Scientist: The target is an MmcQ-like protein from Sphingobacteriaceae.

Target sequence: MQDKTILALTFVRNVVLSLPGVTEQLCFETPAFYVNKHIFARLKEDEENIVVHTLEREKWMLKDPETFFITAHYLNYKYMLVNLDRVEPNDLKELLLTAWKNRAPKKFWKELPDQES

Starting minibinder: NLLREARKSLKRFKKAIRAQQKARRLAKKNPTPRNKRKLRKYFRKAVRAHARLQYYLSLLERAGGELDEEEEDELEDYIEFYIEMQDKQEEAEQ

The two are predicted to dock like this:
């Protein structure tokens, strides 16, 4: 695994592992992040892109299609690929928190750390 | 009815994905001809199960129906596993 990917994963872990119900497991051969039993983000086996669950794919892809994109297989599903080398940290943090929220049981939302301060 | 068929197709798809994952782990750990044949068999089964699922989901949608929230969540989980396997197969064929 390249050093740049290790740094990006460290950032991802720092954002998500403190969130309620989050676990990290290998999915195939790369890290995947679950809330309760549902995957919400996973490092793709290319180690260059992370897949995140999203309901706002069009917004992100219009903003920067080289960073935020899909392959054809994702067309009808609620996932987006994010290039880790290109993505701004604040954008990735927003995506990860939203992905967690979309897949978490609602009871976990009130345990969410205050990120607005 | 369409909802029942979609639900049956989802169940078959989940089973096919679990079998495919198991076969892949076995073939990576112990790459015998037998284990490689099993992986190819379960890859084909997963493709067929996905196609059937998409067919009934399409019919259900056109009829104004949908899977419930828990079933949609399960679909979203299993689809990521399926797509990773499709991407890897396509890379191997390139």
């Amino acid at each position: 695994m390249q050093d740049k990917t290790i740094l990006a994963l460290t950032f991802v872990r720092n954002v998500v592992l403190s969130l309620p119900g989050v676990t990290e497991q290998l999915c195939f051969e790369t890290p995947a992040f679950y809330v309760n039993k549902h995957i919400f983000a996973r490092l793709k086996e290319d180690e260059e892109n992370i897949v995140v669950h999203t309901l706002e794919r069009e917004k992100w892809m219009l903003k920067d299609p080289e960073t935020f994109f899909i392959t054809a297989h994702y067309l009808n599903y609620k996932y987006m690929l994010v290039n880790l080398d290109r993505v701004e940290p604040n954008d990735l943090k927003e995506l990860l928190l939203t992905a967690w929220k979309n897949r978490a049981p609602k009871k976990f939302w009130k345990e969410l750390p205050d990120q607005e301060s | 009815n369409l909802l029942r068929e979609a639900r049956k197709s989802l169940k078959r798809f989940k089973k096919a994905i679990r079998a495919q994952q198991k076969a892949r782990r076995l073939a990576k750990k112990n790459p015998t001809p037998r284990n490689k044949r099993k992986l190819r068999k379960y890859f084909r089964k997963a493709v067929r199960a996905h196609a059937r699922l998409q067919y009934y989901l399409s019919l259900l949608e056109r009829a104004g129906g949908e899977l419930d929230e828990e079933e949609e969540d399960e679909l979203e989980d299993y689809i990521e596993f399926y797509i990773e396997m499709q991407d890897k197969q396509e890379e191997a064929e390139q």

All structures and binding outcomes here are computed by a model rather than measured.

The first trial is E80L. The binder's E80, on helix 3, forms salt bridges with target R42 and K44, lies against V51, Y74 and Y79, and hydrogen-bonds to Y74. What happens?

Colleague: The modelled interface improves greatly, and this becomes the working design. L80 gives up those polar bonds and rests on target I39 and Y79. This largely nonpolar patch probably suits leucine better than a charge that must shed water.

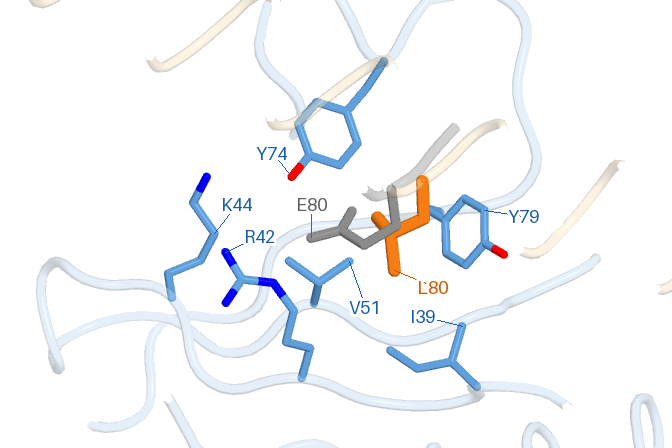
E80L, with the old side chain gray, the new one orange, and target I39, R42, K44, V51, Y74 and Y79 blue. Throughout, dashed lines are the polar contacts of just the one model drawn; the description keeps to bonds found in a majority of the models.

Scientist: What about E70D? The binder's E70 makes a salt bridge with target K37.

Colleague: Predicted binding is about the same, so the working design stays. The shorter aspartate has no lasting target contact, suggesting that the bridge adds little.

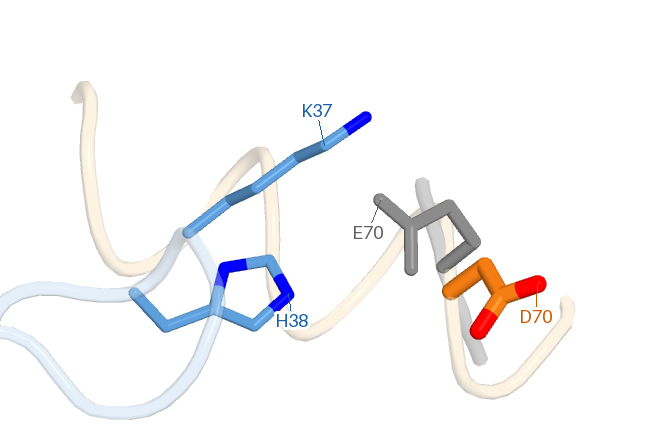
E70D beside target K37 and H38.

Scientist: Binder I83, on helix 3, sits against target H73, Y74 and Y77. How does I83M fare?

Colleague: It is a poorer predicted binder. Methionine keeps those neighbors and adds target Y79, while binder K88 leaves target F28. A flexible chain may cost more to hold in place than branched isoleucine.

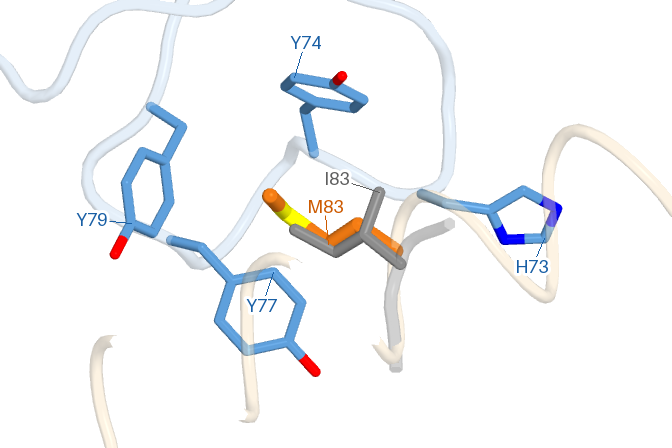
I83M among target H73, Y74, Y77 and Y79.

Scientist: Next door, binder E84 touches target F28 and R42, pairs with R42 and K44, and lies near the like-charged E45. What does E84T do?

Colleague: The calculation has no real preference, and E84 stays. Threonine still touches target F28 and R42, while binder D87 trades its bridge to target K44 for hydrogen bonds to H73 and Y74. Lost attraction and relieved repulsion may roughly cancel.

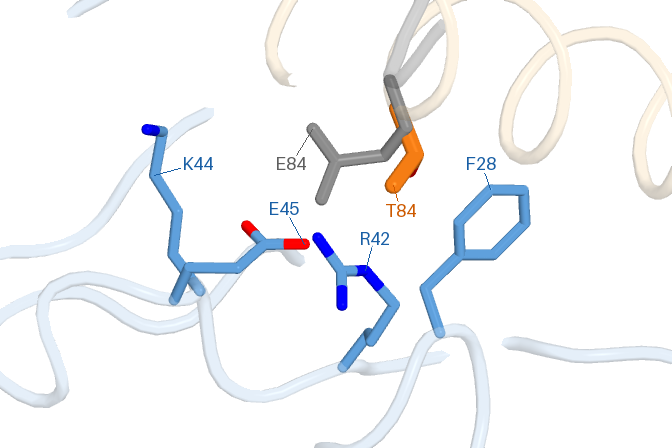
E84T with target F28, R42, K44 and E45.

Scientist: And F81L? The binder's ring lies against target C27 and F28.

Colleague: The modelled interface holds level, so F81 remains. Leucine reaches only target F28, which may be the contact that matters more.

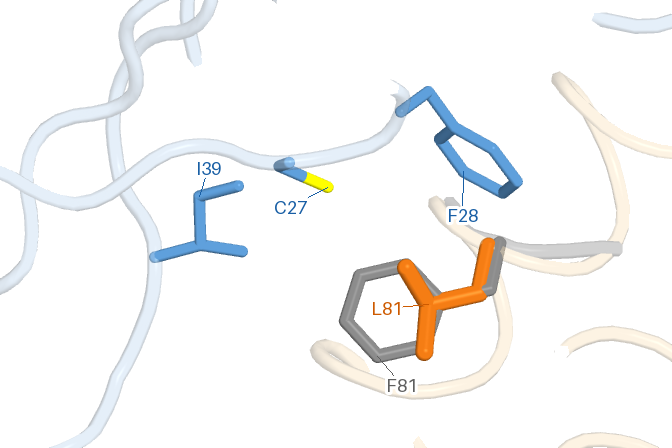
F81L near target C27, F28 and I39.

Scientist: E84I replaces the binder glutamate beside target F28, R42, K44 and E45. What is the result?

Colleague: It is predicted to stabilize the complex and joins E80L in the working design. Isoleucine touches target F28 and R42, and binder D87 swaps target K44 for a hydrogen bond to H73. Threonine removes the charge without benefit, so the extra nonpolar surface is the likelier explanation.

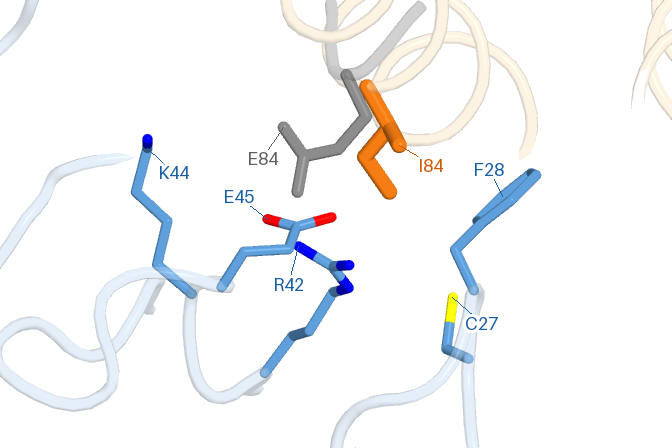
E84I with target C27, F28, R42, K44 and E45.

Scientist: Near the end of helix 3, binder E90 leans on target H73. Does E90S matter?

Colleague: Hardly, by the model, and it is not kept. Serine hydrogen-bonds to that histidine, apparently an even exchange.

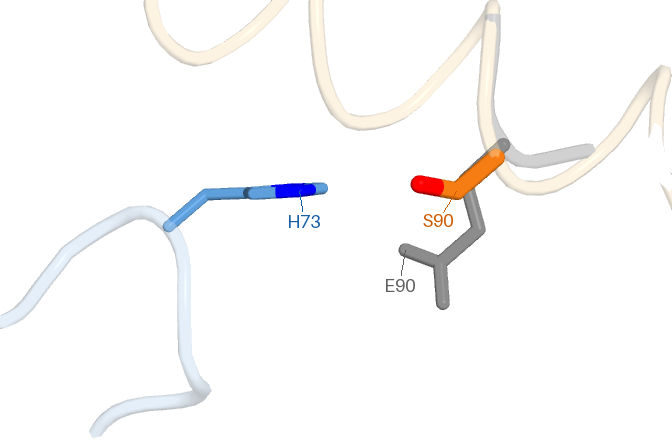
E90S beside target H73.

Scientist: What about L80A, where the binder's leucine meets target I39 and Y79?

Colleague: The modelled interface deteriorates. Alanine retains target Y79 but loses I39, probably leaving space that leucine fills. The position seems to need bulk as well as nonpolar character.

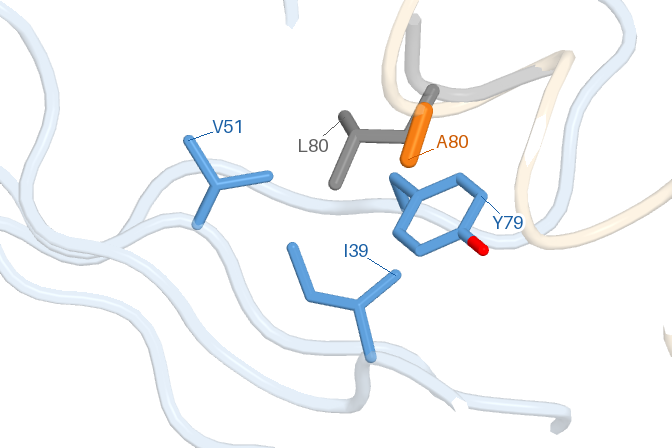
L80A with target I39, V51 and Y79.

Scientist: Binder D77, midway along helix 3, touches target H38, hydrogen-bonds to it and to the I39 backbone, and forms a salt bridge with R103. How does D77Y do?

Colleague: It is far less likely to bind, by the model. No reliable placement emerges, so new contacts cannot be described. Presumably the large neutral ring cannot fit the polar site that holds aspartate.

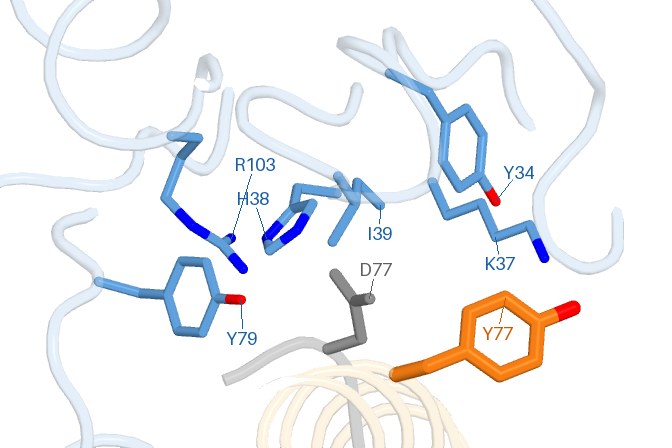
D77Y with target Y34, K37, H38, I39, Y79 and R103.

Scientist: The binder's adjacent E76 rests on target K78, and its backbone hydrogen-bonds to Y79. What follows from E76L?

Colleague: The calculation disfavors it. Leucine keeps the backbone bond and touches target K78, Y79 and R103, while binder E70 and D87 lose polar contacts. With lysine and arginine nearby, the negative charge may be worth more than added packing.

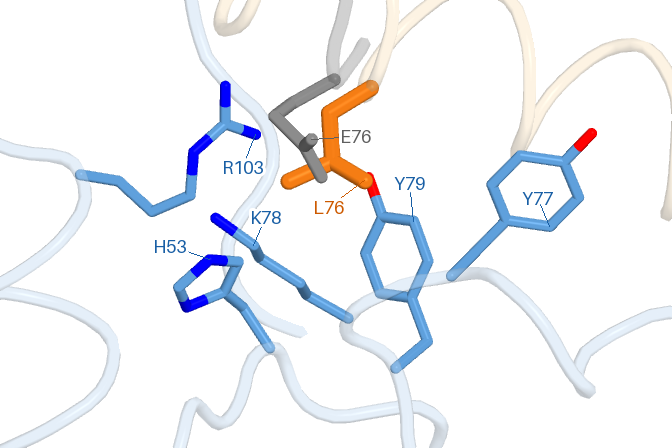
E76L among target H53, Y77, K78, Y79 and R103.

Scientist: And E76Q, putting an amide in place of that acid beside target K78?

Colleague: It is predicted to destabilize the complex severely. Glutamine retains only the backbone bond to target Y79, and target K78 pairs with binder E72. Since the shape barely changes, this points toward a role for charge.

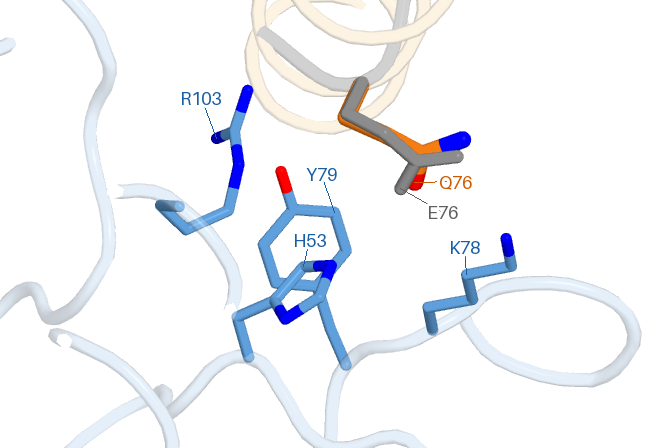
E76Q near target H53, K78, Y79 and R103.

Scientist: I83Y changes the binder isoleucine that lies among target H73, Y74 and Y77. How does a ring do there?

Colleague: It makes a poorer predicted binder. Tyrosine keeps those contacts and hydrogen-bonds to the target's H73 backbone, but binder H50 loses its bond to target Y77, and binder E90 stops leaning on target H73. The extra bulk may disturb the surrounding fit.

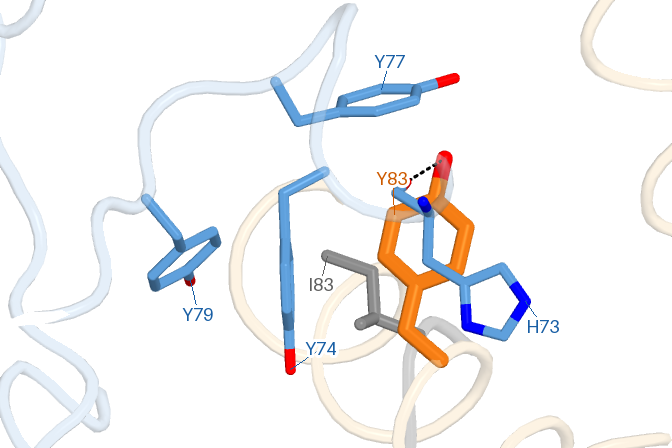
I83Y with target H73, Y74, Y77 and Y79.

Scientist: Binder I79, also on helix 3, touches target Y77. What about I79T?

Colleague: Predicted binding barely moves, and I79 stays. Threonine touches the same ring, so a smaller branched residue seems sufficient.

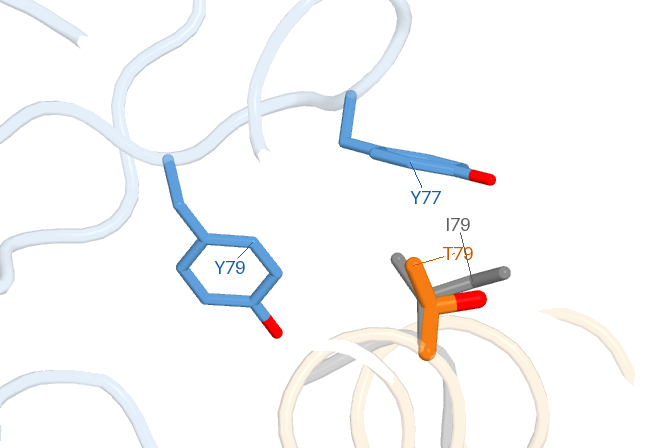
I79T beside target Y77 and Y79.

Scientist: Over on helix 1, binder K28 lies against target E29 in a salt bridge. What does K28N change?

Colleague: Little in the calculation, so it is not adopted. Asparagine only grazes target E29. The bridge may be worth little because water competes for both charges.

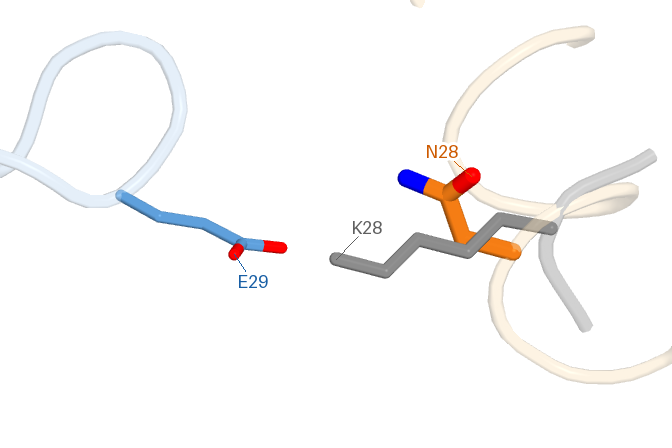
K28N beside target E29.

Scientist: Back on helix 3, binder Q86 contacts target H73. How does Q86Y fare?

Colleague: The design is less likely to bind, by the model. Tyrosine still meets that histidine, but binder D87 loses its hydrogen bond to it. Crowding is possible, though the contacts leave the cause uncertain.

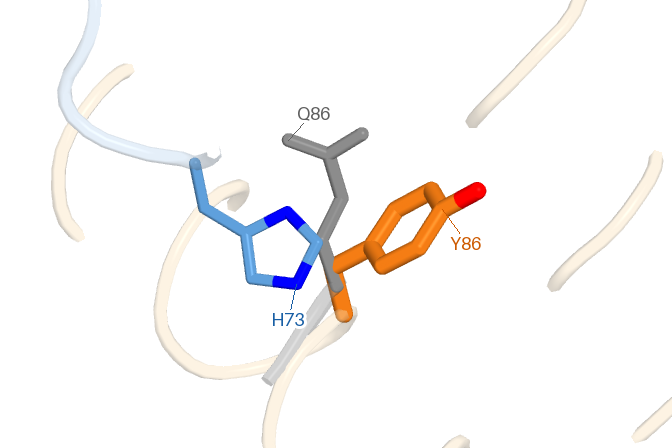
Q86Y next to target H73.

Scientist: What about E76F, at the binder glutamate that touches target K78 and bonds through its backbone to Y79?

Colleague: The modelled interface deteriorates sharply. Phenylalanine preserves the backbone bond and lies against target K78 and R103. Every replacement tried here removes the charge, a plausible common cause, although the contacts do not explain why leucine suffers less.

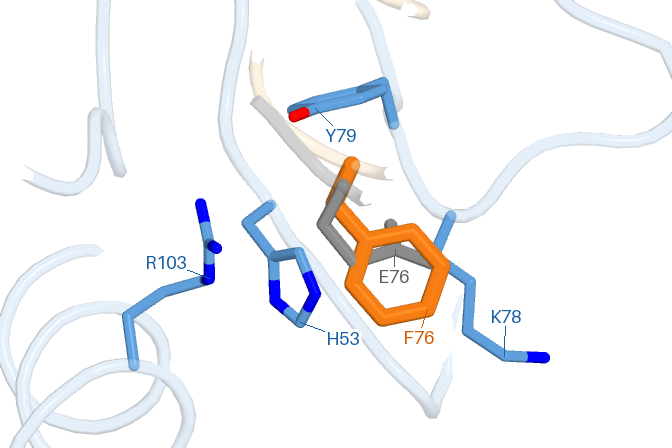
E76F with target H53, K78, Y79 and R103.

Scientist: And Q86S, shortening the binder glutamine that rests on target H73?

Colleague: It is a comparable predicted binder, and Q86 remains. Serine keeps the contact, while binder E70 loses its bridge to target K37. This spot seems to tolerate a small residue more readily than a large ring.

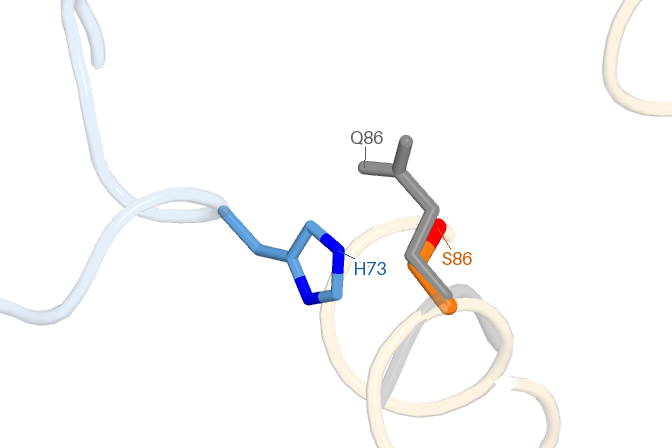
Q86S next to target H73.

Scientist: Early in helix 3, binder D73 touches target H38 and holds R103 through a salt bridge and a backbone hydrogen bond. What does D73L do?

Colleague: The calculation favors it, and the mutation enters the working design. Leucine loses the bridge, keeps the backbone bond, and nestles against target H38, R103 and P105. Binder E69 also meets target P105 and K106, hydrogen-bonding to the latter's backbone. The broader contact probably outweighs the lost charge pair.

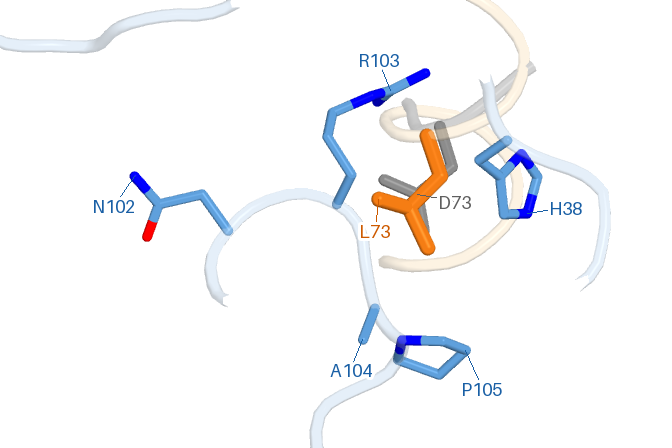
D73L with target H38, N102, R103, A104 and P105.

Scientist: What about D77Q? The binder's aspartate still bonds to target H38, the I39 backbone and R103.

Colleague: It is a much poorer predicted binder. Glutamine touches target I39 and hydrogen-bonds to the K37 and I39 backbones, but loses H38 and R103. As with tyrosine, the likely lesson is that this site needs a short acidic side chain.

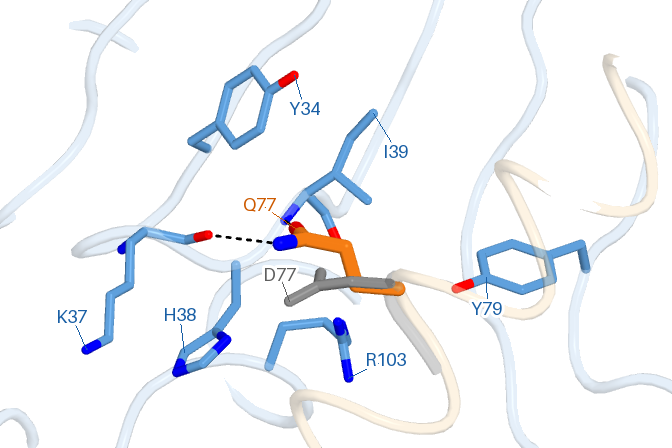
D77Q among target Y34, K37, H38, I39, Y79 and R103.

Scientist: Which design comes out best overall?

Colleague: E80L+E84I+D73L, a far better predicted binder than the start, with a confidently modelled interface.

Its sequence: NLLREARKSLKRFKKAIRAQQKARRLAKKNPTPRNKRKLRKYFRKAVRAHARLQYYLSLLERAGGELDEEEELELEDYILFYIIMQDKQEEAEQ

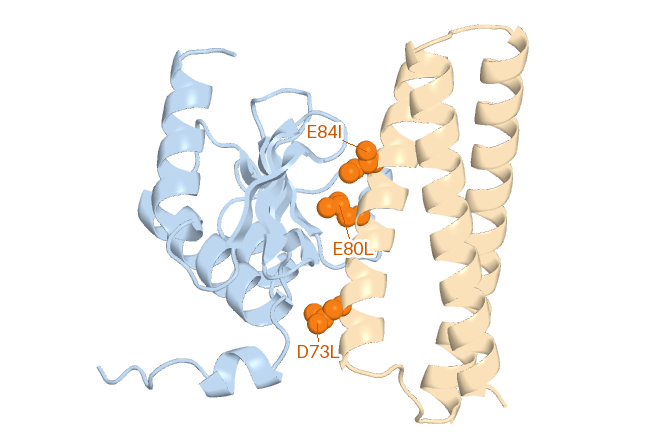
The final complex, with the target pale blue, the binder pale orange, and side chains that differ from the start as orange spheres.

Scientist: So what does this target want from a binder?

Colleague: The predictions favor an interface carried by helix 3, combining fitted nonpolar side chains with selected acids. Binder L80 covers target I39 and Y79, binder I84 meets target F28 and R42, and binder L73 lies against target H38, R103 and P105. At binder position 83, isoleucine suits the target's cluster of rings better than methionine or tyrosine.

The acids to keep are binder D77, bonded to target H38, I39 and R103, and binder E76, near target K78. Binder positions 28, 70, 79, 81 and 90 each tolerate the smaller residue tried, as does 86.

The predictions argue against neutralizing binder positions 76 or 77, shrinking 80 to alanine, or putting tyrosine at 83 or 86. Extra contacts alone do not ensure a better modelled interface, and each acid needs judging in its surroundings: the calculation prefers branched nonpolar residues at binder positions 73, 80 and 84, but negative charge at 76 and 77.